Client: The target is a bacterial KaiB domain-containing protein, and the binder is a nanobody.

Target sequence: MNEPSSTTGFEAALRDRAQQAYVLRLYVVGLTPASQRAIMRLREICEQHLAGRYQLEVIDIHLQPELAAEADIIATPTLLRLLPEPVVRIVGDLADNHRVLVGLDLRPDE

Starting nanobody: QVQLVESGGGVVQPGRSLRLSCAASGSISSILDMGWYRQAPGKQRELVASINVDDGSTNYADSVKGRFTISRDNSKNTMYLQMNSLKPEDTAVYYCYAFALIKGPPGGLLAGDYWGQGTQVTVSS

Here is the predicted structure of the unmutated complex.
């Protein structure tokens, strides 16, 4: 087993298989206090369950409506899990930890 | 592209005060959370104080409660740590921390954690 401080083909392969990366995108209308609370909640969940294994992008559809149209976003907030496949869509109030955890296929008690 | 710059560190006698400042600059769309961490030689980095940008609520390490005060100015991109009644055990490098949204590649915003380079605080007689 190779040391974690060096990058080899074996260590890279283990990271790719064991550390499946999550790519998350949150669509909101404005960076309102409600949107900011949703982002902070999502960060908390990701740090607890996906530390070091996620990227979180935020799309303000008021500023970039074409990006919402491309993703067929019809309600906000909407969270997309783009990776791992399949794509998952979580629509509505993201303050509910249970809905977010289920949608991200994460264990609720961890 | 995002820079956090600390200032206000120095060498002081026990019982004296220092005020640290942290200025955030770069392509920052929004700062959501800010705080101060410190690291003494041979020890792990520890939280000193944090402030939630949305509601202004604060959190302090037990070792500094009643002596240190975290605050932000109206710009929301600068924060301060007022350190009163300093003790030798407060000697450390103090790091500014922020959780922020910056411009991302496809025109969206990326959420990320950002750290300053640190400022030395030394409390000794």
């Amino acid at each position: 087993m190779n040391e974690p401080s060096s990058t080899t083909g074996f260590e890279a392969a283990l990271r790719d298989r064991a550390q499946q990366a999550y790519v998350l995108r949150l669509y909101v209308v404005g960076l309102t206090p409600a949107s900011q609370r949703a982002i902070m909640r999502l960060r908390e969940i990701c740090e607890q369950h996906l530390a070091g294994r996620y990227q979180l992008e935020v799309i303000d559809i008021h500023l970039q409506p074409e990006l919402a149209a491309e993703a067929d976003i019809i309600a906000t907030p909407t969270l997309l899990r783009l990776l791992p496949e399949p794509v998952v869509r979580i629509v509505g109030d993201l303050a509910d930890n249970h809905r977010v955890l289920v949608g991200l296929d994460l264990r609720p008690d961890e | 592209q995002v820079q956090l710059v600390e200032s206000g560190g120095g060498v002081v006698q026990p019982g004296r005060s220092l005020r640290l400042s942290c200025a955030a600059s770069g392509s920052i769309s929004s700062i959501l959370d800010m705080g101060w961490y410190r690291q003494a030689p041979g020890k792990q980095r520890e939280l000193v104080a944090s402030i939630n940008v949305d509601d202004g609520s604060t959190n302090y390490a037990d070792s500094v409660k009643g002596r240190f005060t975290i605050s932000r100015d109206n710009s929301k991109n600068t924060m301060y740590l007022q350190m009163n009644s300093l003790k030798p055990e407060d000697t450390a490098v103090y790091y500014c921390y922020a959780f922020a949204l910056i411009k991302g590649p496809p025109g969206g915003l990326l959420a990320g954690d950002y750290w300053g380079q640190g400022t030395q605080v030394t409390v000794s007689s």

Where do they meet?

Consultant: The target offers a helical face carrying Q36, I39, M40 and R43, a strand running from Q55 to I59, and loop residues L31 and Q64. The nanobody approaches mainly with CDR3 and CDR1; numbering is sequential along each chain. All structures and outcomes here are computed, with binding judged by scoring modelled complexes rather than by measurement.

Client: What does L110→Y in the nanobody's CDR3 do?

Consultant: It gives a far poorer predicted binder. L110 rests against the target's strand at Q55 and E57, whereas the tyrosine variant has no reliable pose. The large ring may fit badly there.

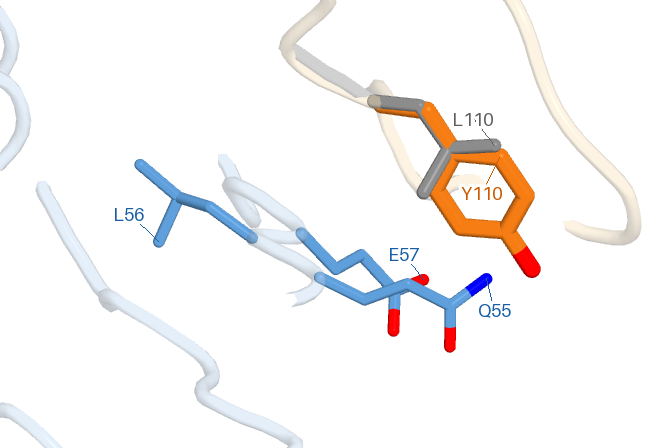
L110→Y beside target Q55, L56 and E57, with the old side chain gray, the new one orange and target residues blue. Only one of the repeated predictions is pictured each time, with dashes for its possible hydrogen bonds; the discussion ignores those that don't recur across predictions.

Client: And its neighbor, L109→I?

Consultant: That is far inferior by the score. L109 makes a backbone hydrogen bond with target V58, and with isoleucine the complex cannot be modelled confidently. Isoleucine branches closer to the backbone, so its shape may disturb that pairing.

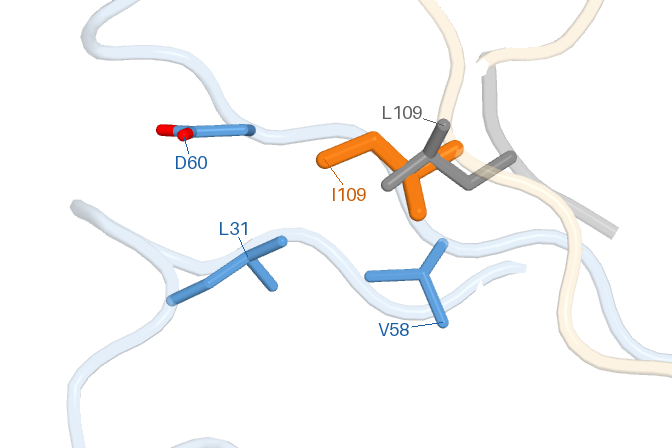
L109→I with target L31, V58 and D60.

Client: What about L32→Q in CDR1 together with G107→R in CDR3?

Consultant: The pair makes a much poorer predicted binder, with no dependable placement. In the starting design, L32 lies against target Q36, I39 and M40, and the backbone of G107 hydrogen-bonds to target Q64. A polar group on a greasy patch or added bulk in the loop could be responsible; this variant cannot separate them.

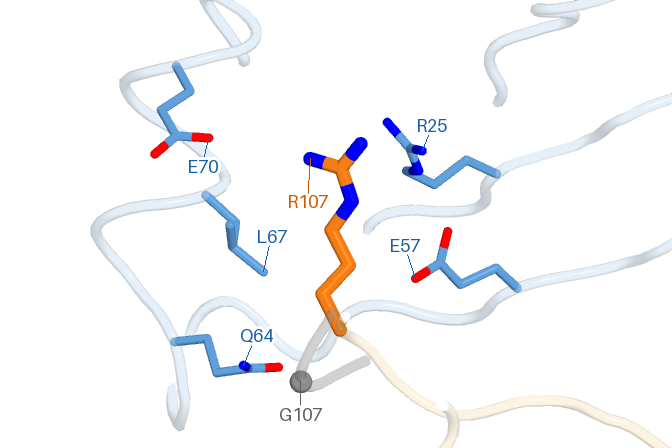
G107→R with target R25, E57, Q64, L67 and E70.

Client: Suppose F99→Q is combined with L109→I, both in CDR3.

Consultant: By the score, this is far inferior, and its pose is uncertain. The F99 ring covers target I39, M40 and R43, a surface glutamine would probably suit less well. But L109→I alone already loses the pose, so the effect of F99→Q remains unknown.

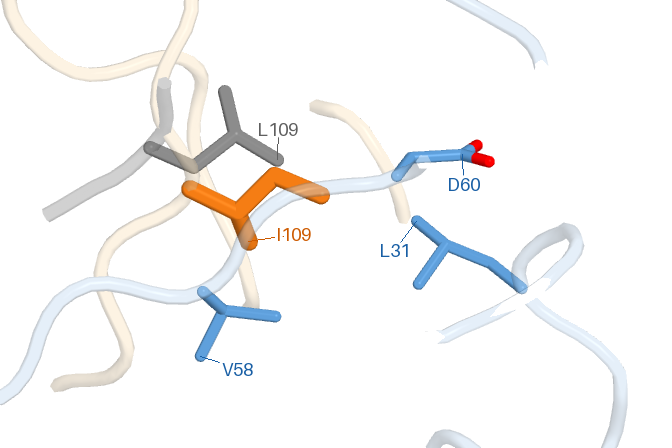
L109→I with target L31, V58 and D60.

Client: How does A111→S in CDR3 fare?

Consultant: It is a poorer predicted binder. Both residues touch target L56 and pair with it backbone to backbone, and serine adds a hydrogen bond to the L56 backbone. That bond may not repay the cost of removing water from a hydroxyl.

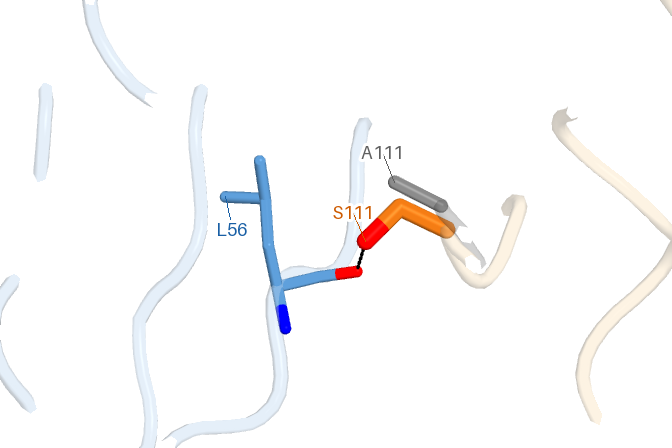
A111→S with target L56.

Client: What happens with L110→V?

Consultant: The variant is about level by the score, so the starting design remains the current lead. Valine only grazes target Q55, L56 and E57, which suggests that leucine's closer packing contributes little.

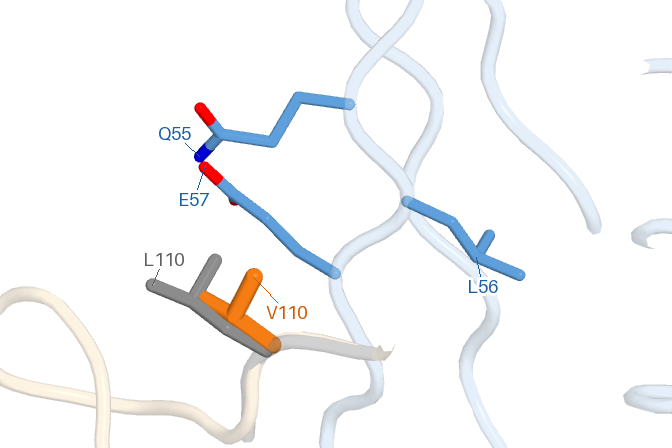
L110→V with target Q55, L56 and E57.

Client: And G107→P?

Consultant: Proline makes it inferior by the score. The backbone hydrogen bond to target Q64 survives, proline adds packing against target I59 and L67, and the backbone of nanobody G108 now bonds to target E57. Those gains don't explain the result; perhaps the loop needs glycine's conformational freedom.

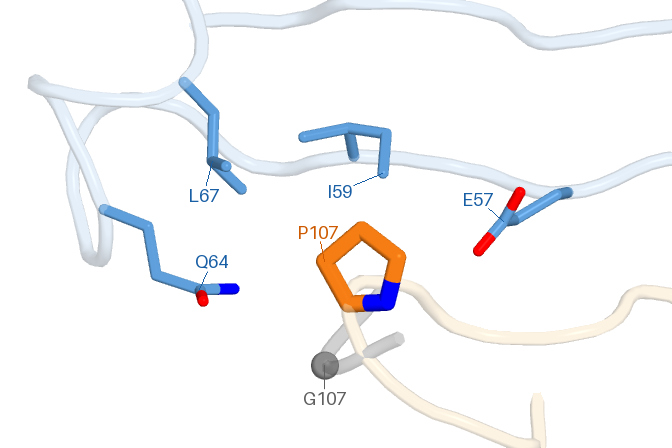
G107→P with target E57, I59, Q64 and L67.

Client: What does L110→D give?

Consultant: A far poorer predicted binder. Leucine's contacts with target Q55 and E57 give way to an unresolved pose, plausibly because aspartate brings negative charge near E57. With tyrosine and valine also in view, this position appears to prefer a modest aliphatic side chain.

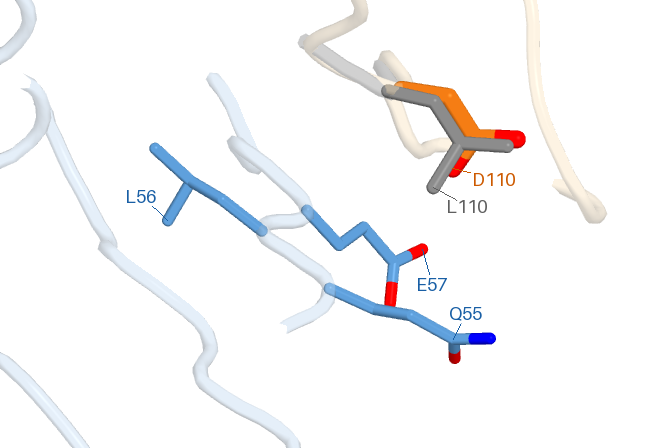
L110→D with target Q55, L56 and E57.

Client: How about G107→A?

Consultant: This variant is inferior by the score. Alanine just brushes target Q64 and L67, and the backbone hydrogen bond to Q64 passes to nanobody G108. As with proline, restricting the backbone at 107 may force the loop to readjust.

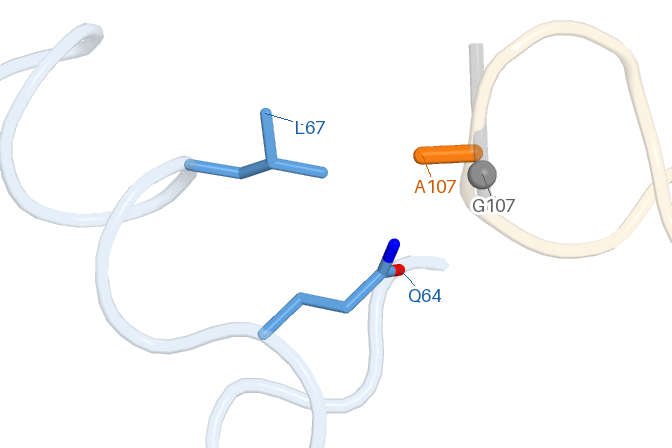
G107→A with target Q64 and L67.

Client: What follows from L101→N in CDR3?

Consultant: The nanobody becomes a much poorer predicted binder. L101 sits against the target's L31, while asparagine leaves no trustworthy pose. A shorter, polar side chain probably cannot replace that leucine-to-leucine contact.

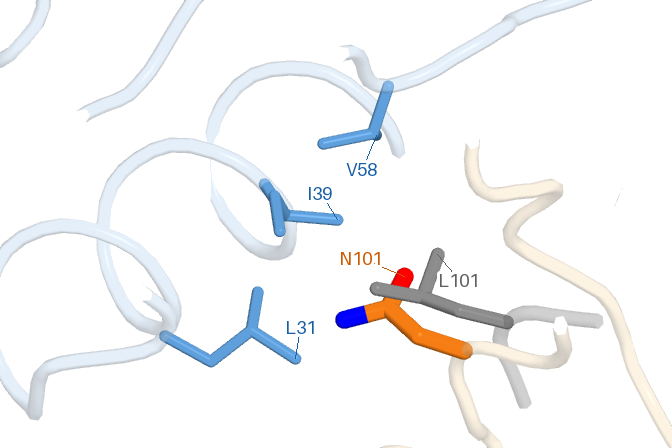
L101→N with target L31, I39 and V58.

Client: And D33→L in CDR1?

Consultant: It is a better predicted binder and becomes the current lead. Old and new side chains both lie against target M40, so the difference is probably chemical: leucine matches methionine's nonpolar surface, whereas aspartate is costly to shield from water.

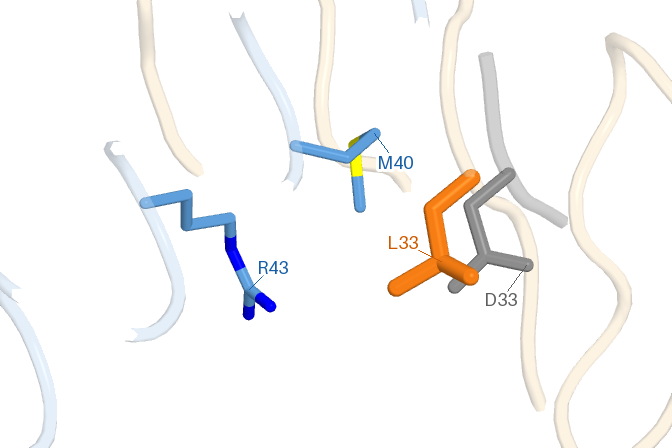
D33→L with target M40 and R43.

Client: With L33 in place, what does G112→V in CDR3 do?

Consultant: It is far inferior to the current lead by the score. Neither residue touches the target consistently, so contacts offer no explanation. Valine might distort the loop next to A111.

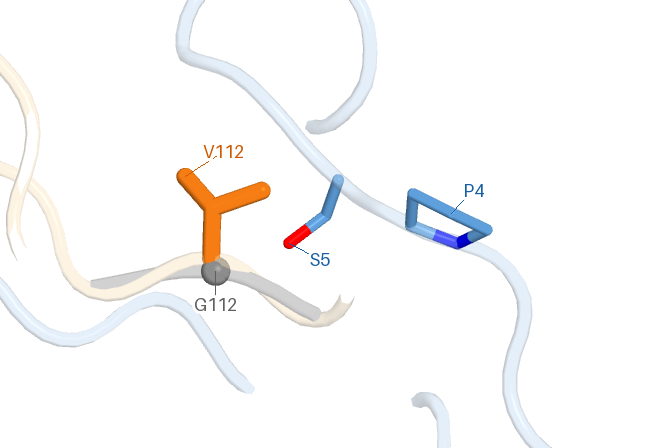
G112→V with target P4 and S5.

Client: What about D54→E in CDR2 along with P106→R in CDR3?

Consultant: Together they are superior by the score, and both carry forward. D54 lies against target Q36; the longer E54 keeps that contact, reaches P33 and forms a salt bridge with R37. P106 has no lasting contact, whereas R106 forms salt bridges with target E57 and E70 and a backbone hydrogen bond to Q64, though it nears the positive R25.

Elsewhere, nanobody L109 gains contact with target L31, L110 loses target Q55, and D113 loses its salt bridge to target R43. The new charge pairing plausibly outweighs the losses, but neither change can be credited alone.

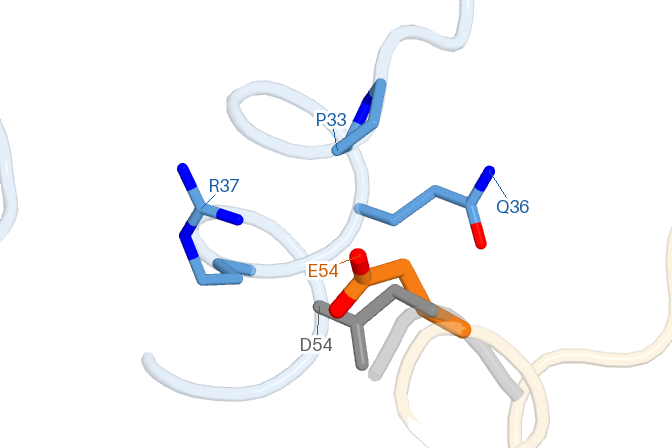
D54→E with target P33, Q36 and R37.

Client: How does G108→I in CDR3 compare?

Consultant: The result is a better predicted binder, which takes over as the current lead. G108 offers a backbone hydrogen bond to target Q64; isoleucine instead nestles against E57, I59 and L67, and nanobody R106 also settles onto L67. Covering the nonpolar surface between the target's strand and helix seems worth more than that bond.

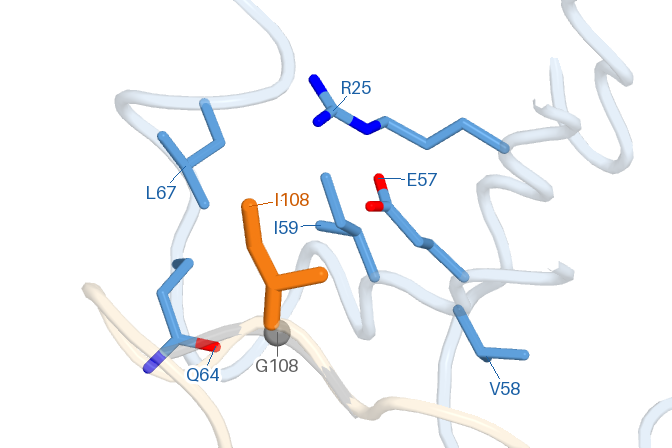
G108→I with target R25, E57, V58, I59, Q64 and L67.

Client: And N52→L in CDR2?

Consultant: It is neither a better nor a poorer predicted binder to any clear degree, so N52 stays. Leucine presses against target M40, which asparagine only skims, and nanobody D113 regains its salt bridge with target R43. However, L109 loses its contact with target L31, and these shifts may cancel.

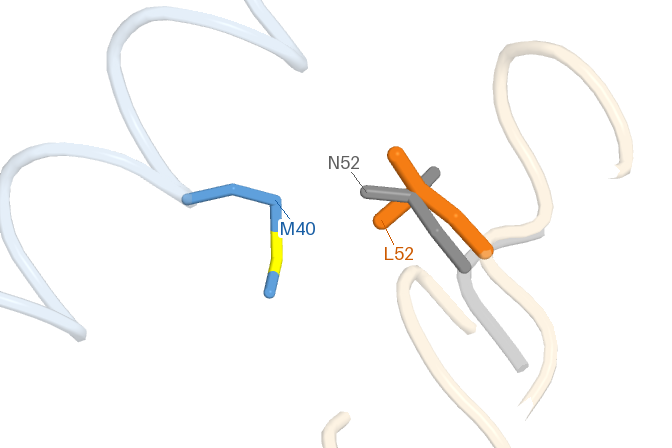
N52→L with target M40.

Client: What does L32→V in CDR1 do?

Consultant: Valine leaves the variant inferior by the score. Leucine spans target Q36, I39 and M40, but valine reaches only M40, and nanobody F99 loses its own contact with M40. Length evidently helps here, since a shorter nonpolar side chain covers less of the helix.

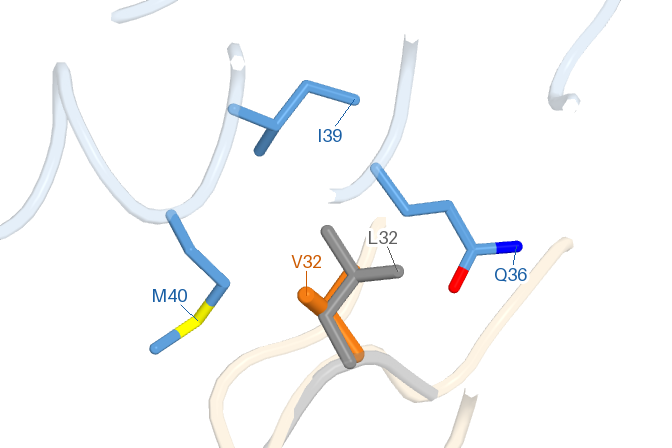
L32→V with target Q36, I39 and M40.

Client: Which design is best overall?

Consultant: The one carrying D33→L, D54→E, P106→R and G108→I. It is a far better predicted binder than the start, with a confidently modelled interface.

Final nanobody: QVQLVESGGGVVQPGRSLRLSCAASGSISSILLMGWYRQAPGKQRELVASINVEDGSTNYADSVKGRFTISRDNSKNTMYLQMNSLKPEDTAVYYCYAFALIKGPRGILLAGDYWGQGTQVTVSS

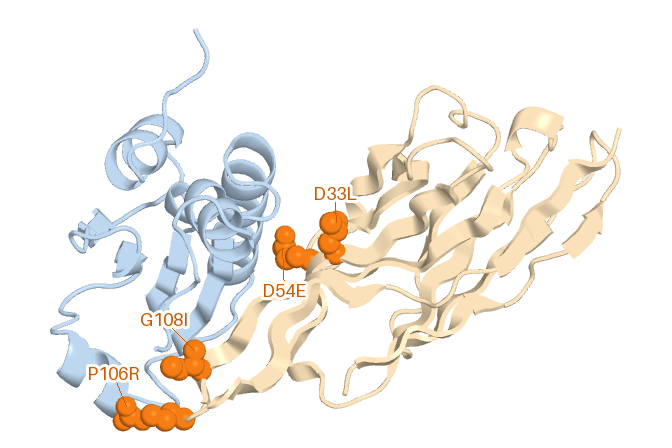
The whole final complex, with the target pale blue, the nanobody pale orange and the side chains that differ from the start as orange spheres.

Client: So what does this target want from a binder?

Consultant: The predictions favor nonpolar cover for its helical face: nanobody L32, L33 and F99 around target M40, with L32 long enough to reach Q36 and I39. They also favor leucine at 101 against target L31 and isoleucine at 108 against target I59 and L67. Along the target's strand, nanobody L109 and A111 pair by backbone with V58 and L56, with leucine or valine between them at 110.

Polar contacts complete the modelled interface: nanobody Y97 bonds to target R43, and E54 and R106, favored as a pair, meet target R37 and E70. The predictions argue against replacing the glycines at 107 and 112, shortening L32, or placing isoleucine at 109, tyrosine or aspartate at 110, and polar side chains at 101 or 111.